The chemical problem at this site, on a TetR-family transcriptional regulator from Actinomycetes, was how to cover a shallow, largely hydrophobic stretch of helices while satisfying the charged side chains scattered around it. The structures and changes in binding described here come from computation, and none was observed experimentally.

The target sequence: MEAILDAATTCLARDPDASINDIAKAAGVGRVTLYGHFESRAVLVAAVVARAMAEAEASLRGVDLTGDPAAALVRLIDASWQTTLRYGALVVAAEKSMPVADMAAAHDEPRERVRGLLEHGRAEGRFRTDLPVSWLVTTLHTVTHAAATSVYDGELAPDEAARAIAATMLGLLTPPGEVVPDVDILRGVG

The starting binder, a 63-residue minibinder with two helices: SREGTERMFEGFMATLTARFLRKLGRRRRAGASDDELREYVDDFMELSRILREAFRKYLDENQ

Folding the sequences together gives this model.
């Protein structure tokens, strides 16, 4: 069971069109054995998605939001982007019963955790207070979506996207007239 | 947490649904018939049912 889900996750991340045969081969099992666990490709994909959502939630919940709010935001963006990359492949894999596939996937960090972090940073003077917090939450979502689109279009490298999102958000969030923190320095602060 | 995982899944479904609605609109503008659009909607509803059922089963089995 777990070996099949591991193989499916890897195969679908590389190729959302991966077949039952591709997954069975990668898992080291026969097709009959795989169908014994999952009655269809759709059911297998659904199980991969379900496990991925649980893993993503655990990963994002485990992000330390204490300390410097700007450093905390960078950590959250880095974890969220890793989740976003995995989401993209799984959304397309889930769509394979549909005639048309589309690659872009949105960042999915729960709104309340983001709002809480931004409110904390505003209370400490780390983040600007002259714009509505709900708008700032919206801008993070929008910037993350734009980064995903840019990666898809080949205009942004996947391994540079988290830095681009973080640098953009820090530039937006830093109070006017204050020096915008450097993403790489913040990544070095625990 | 079970609640946090449910929110993650709801976000996944919202993304999937938003992408579906954009494709549905494109098909309608491209001249798809009412019957073709209905079939497309039915296919998406079935996919949604499968995903939600598998998700609920995973949560129940893995707490």
């Amino acid at each position: 069971m777990e070996a099949i889900l591991d193989a499916a996750t890897t195969c679908l991340a590389r190729d959302p069109d991966a077949s039952i045969n591709d997954i069975a081969k990668a898992a080291g099992v026969g097709r009959v054995t795989l169908y014994g666990h999952f009655e269809s490709r759709a059911v297998l994909v659904a199980a991969v998605v379900a496990r991925a959502m649980a893993e993503a939630e655990a990963s994002l919940r485990g992000v330390d939001l204490t300390g410097d709010p700007a450093a905390a935001l960078v950590r959250l963006i880095d974890a969220s982007w890793q989740t976003t990359l995995r989401y993209g492949a799984l959304v397309v894999a889930a769509e394979k019963s549909m005639p048309v596939a589309d690659m872009a996937a949105a960042h999915d960090e729960p709104r309340e955790r983001v709002r809480g972090l931004l409110e904390h940073g505003r209370a400490e003077g780390r983040f600007r207070t002259d714009l509505p917090v709900s708008w700032l939450v919206t801008t993070l979502h929008t910037v993350t979506h734009a980064a995903a689109t840019s990666v898809y279009d080949g205009e942004l490298a996947p391994d540079e996207a988290a830095r681009a999102i973080a640098a953009t958000m820090l530039g937006l969030l830093t109070p006017p007239g204050e020096v915008v923190p450097d993403v790489d320095i913040l990544r070095g602060v625990g | 947490s079970r609640e946090g995982t449910e929110r993650m899944f709801e976000g996944f479904m919202a993304t999937l649904t938003a992408r579906f609605l954009r494709k549905l609109g494109r098909r309608r503008r491209a001249g798809a018939s009412d019957d073709e659009l209905r079939e497309y909607v039915d296919d998406f509803m079935e996919l949604s049912r499968i995903l939600r059922e598998a998700f609920r089963k995973y949560l129940d089995e893995n707490q």

At the start, the binder's first helix set Met8, Phe9 and Phe12 against a nonpolar patch including the target's Val49, Met53, Tyr87 and Leu90, while binder Arg19 and Lys23 paired with target Glu95. The second helix ran from target Met98 to Ala54. Each variant was compared with the working design, the best up to that point.

Once the swap of isoleucine 50 to histidine was in the sequence, predicted affinity was about the same. In the second helix, isoleucine had rested against target Ala42 and Val43; histidine only grazed them and Ala46. The binder shifted, trading contacts elsewhere, which may have offset the looser fit. Isoleucine stayed.

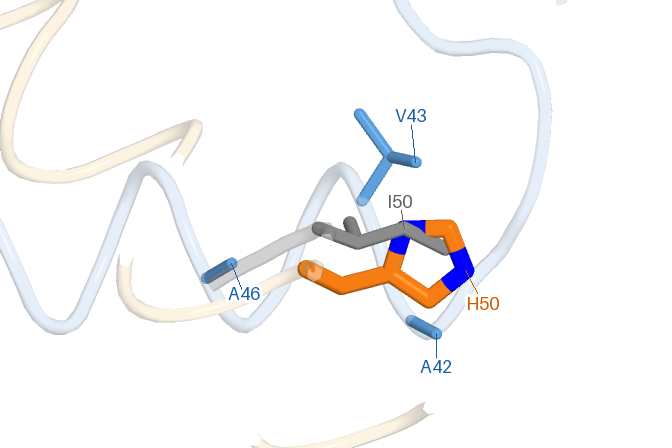
Isoleucine 50 to histidine beside target Ala42, Val43 and Ala46, with the old side chain gray, the new one orange and target residues blue. The close-ups each come from a single predicted structure, whose polar contacts are dashed; the description keeps to bonds found in a majority of the models.

As a result of changing aspartate 43 to serine, computed affinity increased. The aspartate, in the second helix, had hardly reached target Met98, whereas serine sat against Pro99, and the backbone of binder Phe12 gained a hydrogen bond to target Tyr87. A small neutral residue probably suited this nonpolar loop better than a carboxylate. The serine entered the working design.

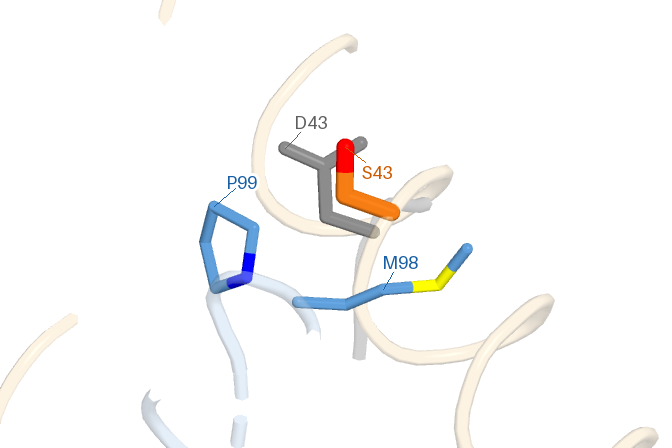
Aspartate 43 to serine, with target Met98 and Pro99.

Here's my read on phenylalanine 12 to glutamine with threonine 17 to proline: a large loss in predicted affinity. No reliable binding arrangement emerged. Phe12 had nestled among target Val49, Met53, Tyr87, Leu90, Val91 and Ala94, a poor setting for a polar amide. Thr17 had no lasting contact, but proline could have broken the first helix. Either swap might have been responsible, and both were dropped.

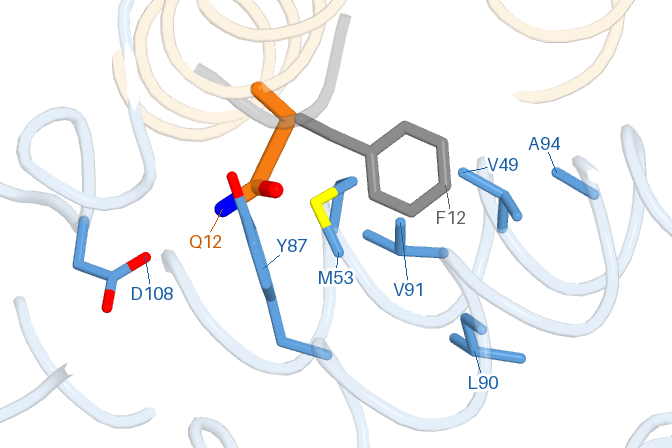
Phenylalanine 12 to glutamine, laid onto the earlier design's pose, with target Val49, Met53, Tyr87, Leu90, Val91 and Ala94.

With leucine 47 changed to proline, predicted affinity was far lower. Leucine had leaned on target Met98, and the variant could not be placed with confidence. Proline, lacking a backbone NH, likely disrupted the second helix as well as removing that contact.

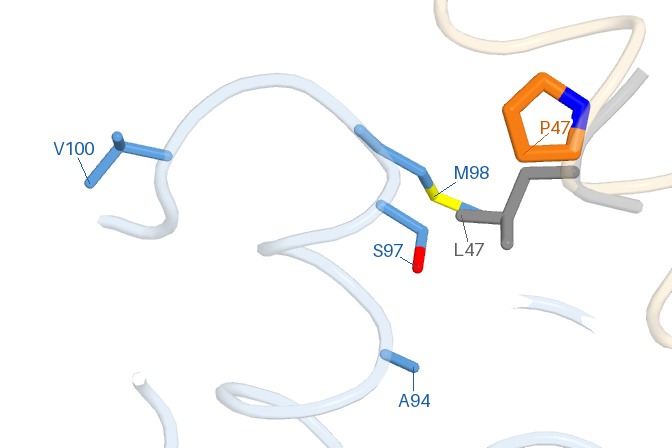
Leucine 47 to proline, near target Ala94, Ser97 and Met98.

Changing leucine 47 to alanine decreased computed affinity. Alanine still touched target Met98, but the binder moved and its Ile50 left target Ala42 and Val43. Since alanine is comfortable in helices, the missing bulk was the likelier cause. Leucine was retained.

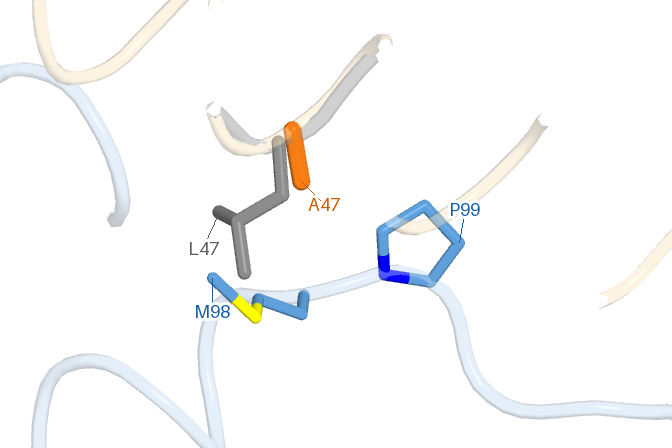
Leucine 47 to alanine, with the old binder laid onto the new pose, beside target Met98 and Pro99.

My read on phenylalanine 44 to isoleucine was a loss in modelled affinity. Neither residue held a steady target contact in this comparison, yet the binder shifted, losing the Tyr87 hydrogen bond and the contact between its Leu47 and target Met98. The ring may have helped brace the binder's helices, so the effect looked indirect. Phenylalanine remained.

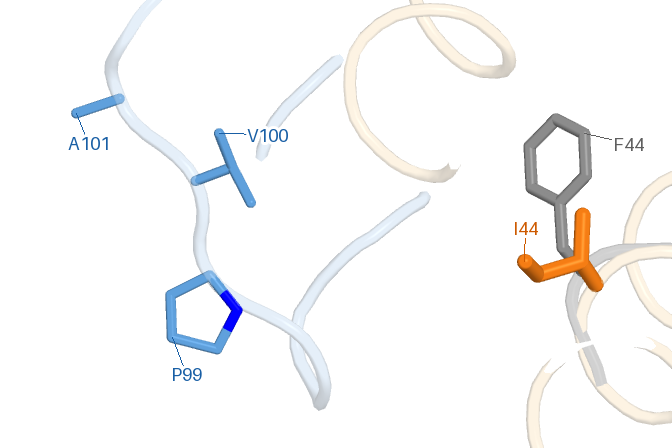
Phenylalanine 44 to isoleucine, near target Pro99, Val100 and Ala101.

Once arginine 27 became methionine, predicted affinity was much higher. The arginine, late in the first helix, had no stable partner in the working design. Methionine lay against target Met103, Ala104 and His107, and as the binder resettled, its Lys23 reached Ala104 and its Glu39 reached Val100. A flexible, uncharged chain apparently engaged a nonpolar surface that arginine had left unused. This swap was carried forward.

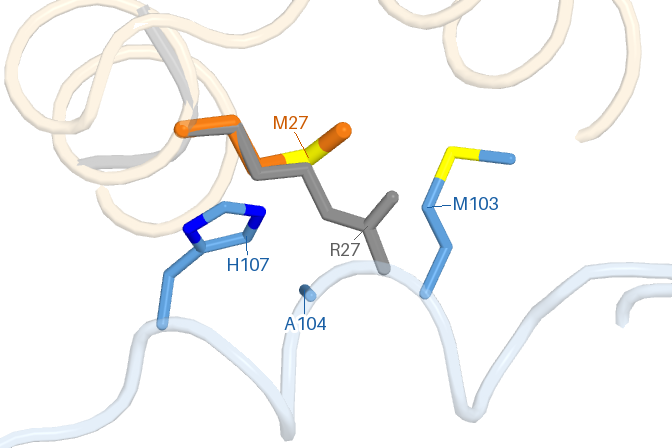
Arginine 27 to methionine, with the old binder laid onto the new pose, beside target Met103, Ala104 and His107.

As a result of swapping methionine 8 to tyrosine, modelled affinity decreased. Both side chains met target Met53, Ala56, Glu57 and Leu60, so the contacts did not explain the loss. Perhaps a rigid ring conformed less well; methionine stayed.

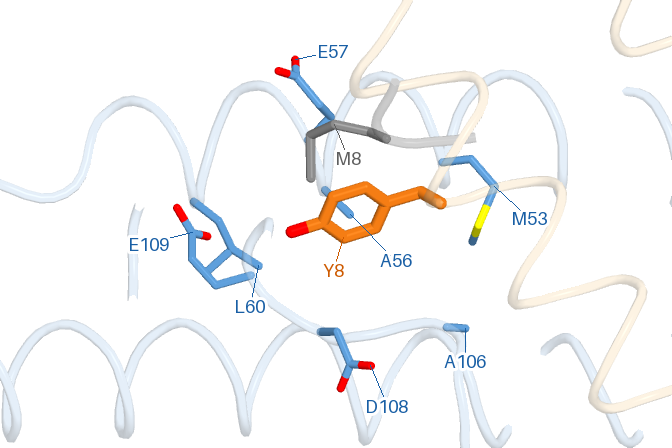
Methionine 8 to tyrosine, with target Met53, Ala56, Glu57 and Leu60.

For leucine 47 to phenylalanine, my read was a loss in predicted affinity. The ring kept target Met98 and added Ala42, Ala94 and Ser97, but touching more did not mean fitting better. Taken with alanine and proline, this suggested a space suited to a medium-sized aliphatic residue, and leucine was kept.

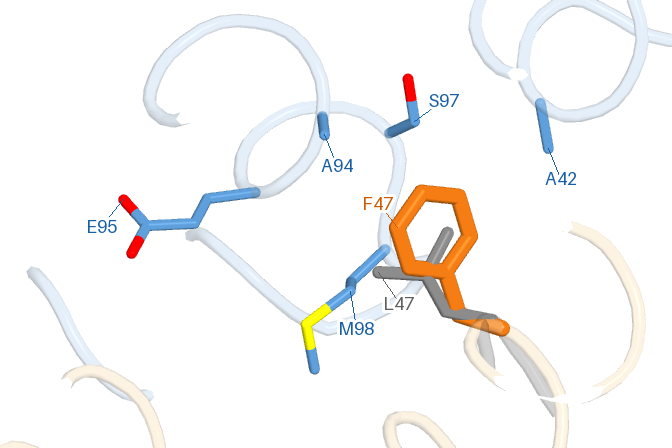
Leucine 47 to phenylalanine, with target Ala42, Ala94, Ser97 and Met98.

With glutamate 39 changed to arginine, predicted affinity was higher. Glutamate, early in the second helix, had lain against target Val100, while arginine merely brushed Val100 and Met103. Direct contact therefore offered no explanation, though the reversed charge might have suited nearby target acids such as Asp102. Arginine joined the working design.

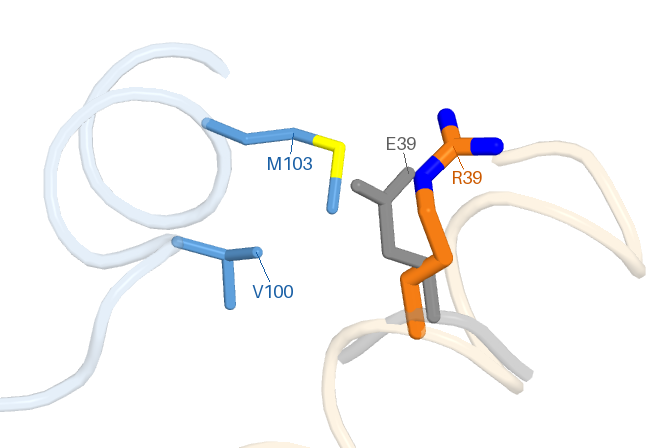
Glutamate 39 to arginine, with target Val100 and Met103.

Following arginine 22 to threonine together with alanine 30 to serine, computed affinity increased. Neither original residue, both in the first helix, had held the target steadily. Thr22 only skimmed target His141, but Ser30 settled against target His107 and hydrogen-bonded to its backbone, and binder Arg26 gained a salt bridge to target Asp108. These polar links were plausible contributors, although the two swaps were never separated. Both were adopted.

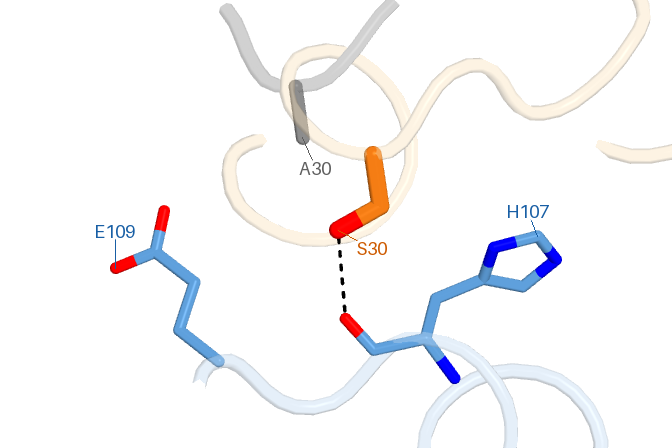
Alanine 30 to serine, with target His107 and Glu109.

I read tyrosine 58 to leucine as a loss in expected affinity. Near the end of the second helix, tyrosine had spanned target Ala50, Arg51 and Ala54, and leucine fell short of Ala54. A broad ring seemed the better cover for this flat, alanine-rich surface, so tyrosine stayed.

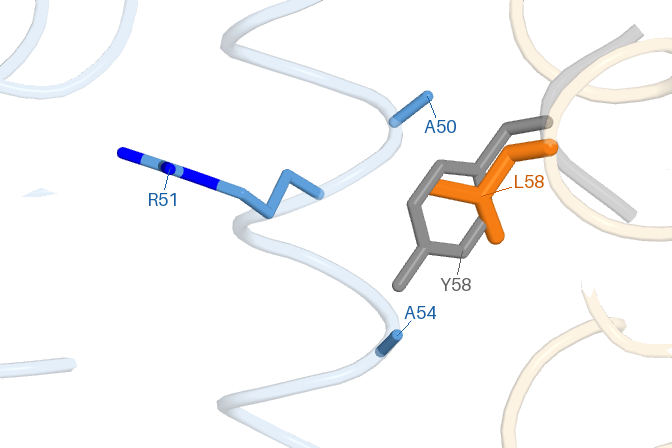
Tyrosine 58 to leucine, with target Ala50, Arg51 and Ala54.

Once phenylalanine 55 was swapped to isoleucine, predicted affinity was essentially unchanged. Each touched target Ala50, suggesting that this modest contact needed no aromatic ring. The working design kept phenylalanine.

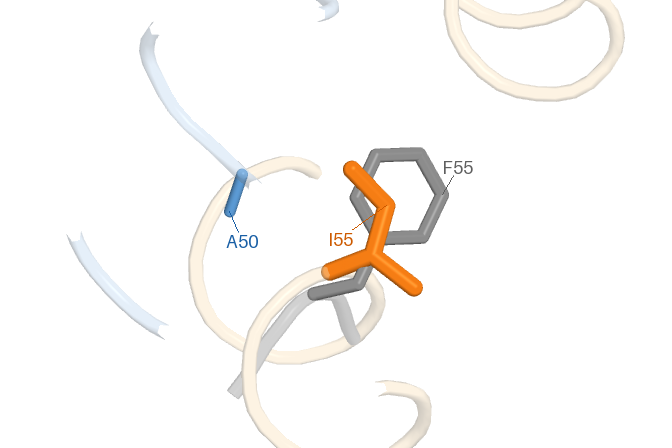
Phenylalanine 55 to isoleucine, with target Ala50.

As a result of serine 43 to leucine, modelled affinity fell sharply. Serine had by now settled against target Met98, whereas leucine found no steady partner. Binder Lys23 also lost target Ala104, and Met27 lost Met103. The larger side chain probably could not fit beside the target's loop, and it was rejected.

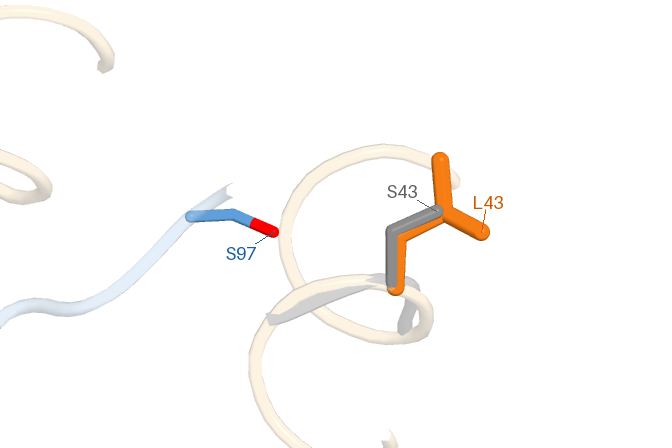
Serine 43 to leucine, with the old binder laid onto the new pose, near target Ser97.

Here's my read on serine 43 to methionine: a large drop in computed affinity. Methionine reached target Pro99 as well as Met98, but the binder shifted and lost the salt bridges from its Lys23 to Glu95 and its Arg26 to Asp108. Even flexible bulk seemed to displace the binder here, so serine remained.

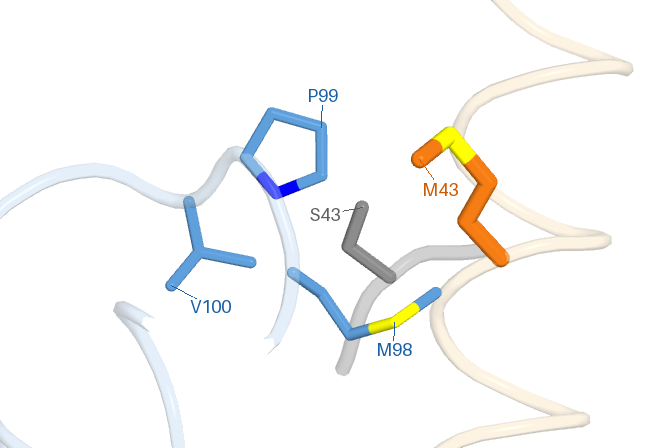
Serine 43 to methionine, with target Met98, Pro99 and Val100.

With phenylalanine 12 changed to leucine and leucine 16 to isoleucine, predicted affinity was far lower. No trustworthy complex resulted. Leucine may have underfilled the target's patch around Tyr87, while β-branched isoleucine may have disturbed the helix where Leu16 met target Glu95. The effects could not be told apart, and neither swap was kept.

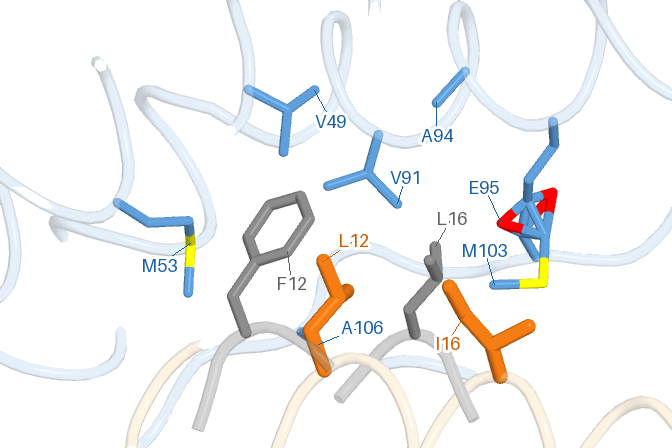
Phenylalanine 12 to leucine and leucine 16 to isoleucine, with target Val49, Met53, Val91, Ala94 and Glu95.

After serine 1 to proline, computed affinity held about level. Serine had made a backbone hydrogen bond to target Glu57, whereas proline only grazed Glu57 and Arg61. The Tyr87 hydrogen bond and the contact of binder Met27 with target His107 also lapsed, with no evident cost. The free terminus presumably tolerated proline better than a helix would, but serine stayed.

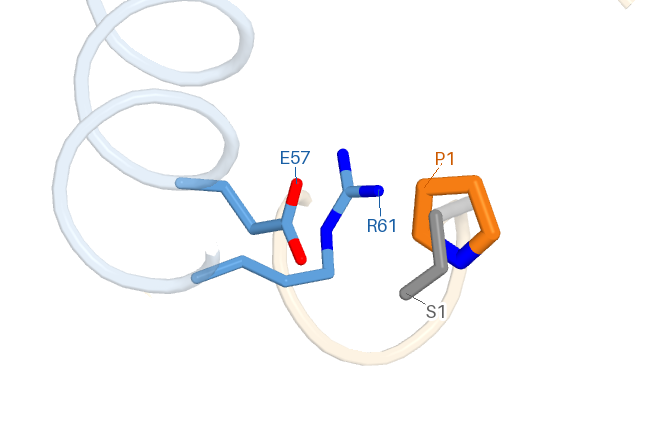
Serine 1 to proline, with target Glu57 and Arg61.

The best design overall carried Thr22, Met27, Ser30, Arg39 and Ser43. It was predicted to bind far better than the starting binder, through a confidently modelled interface.

Its sequence: SREGTERMFEGFMATLTARFLTKLGRMRRSGASDDELRRYVDSFMELSRILREAFRKYLDENQ

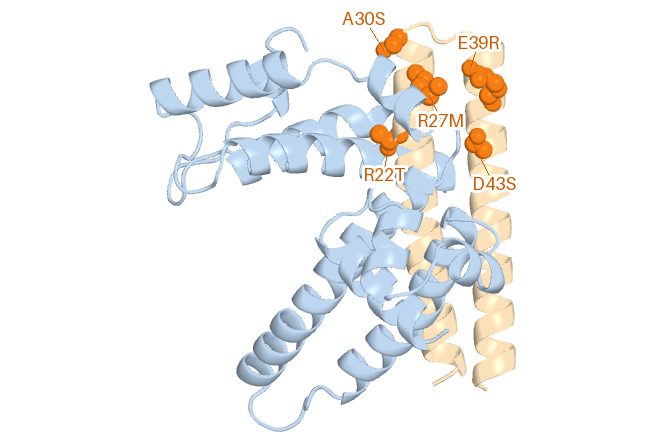
The whole final complex, with the target pale blue, the binder pale orange and side chains that differ from the start as orange spheres.

For this target, the predictions favored a hydrophobic center with polar links around it. On the binder's first helix, that meant methionine at 8 against target Met53, methionine at 27 against Met103, Ala104 and His107, and probably phenylalanine at 12 beside Tyr87, though that position was only changed in pairs. Binder Arg19 and Lys23 paired with target Glu95, Arg26 with Asp108 and Arg29 with Glu109, while Ser30, favored together with Thr22, bonded to the His107 backbone.

On the second helix, the predictions favored arginine over glutamate at 39, a small neutral residue at 43 and leucine at 47 beside target Met98, phenylalanine at 44, and tyrosine at 58 across target Ala50 to Ala54. Binder positions 1, 50 and 55 tolerated the swaps tried. The things to avoid were proline within a helix, bulk at 43, tyrosine at 8, and shrinking or enlarging Leu47, even where a larger residue touched more of the target.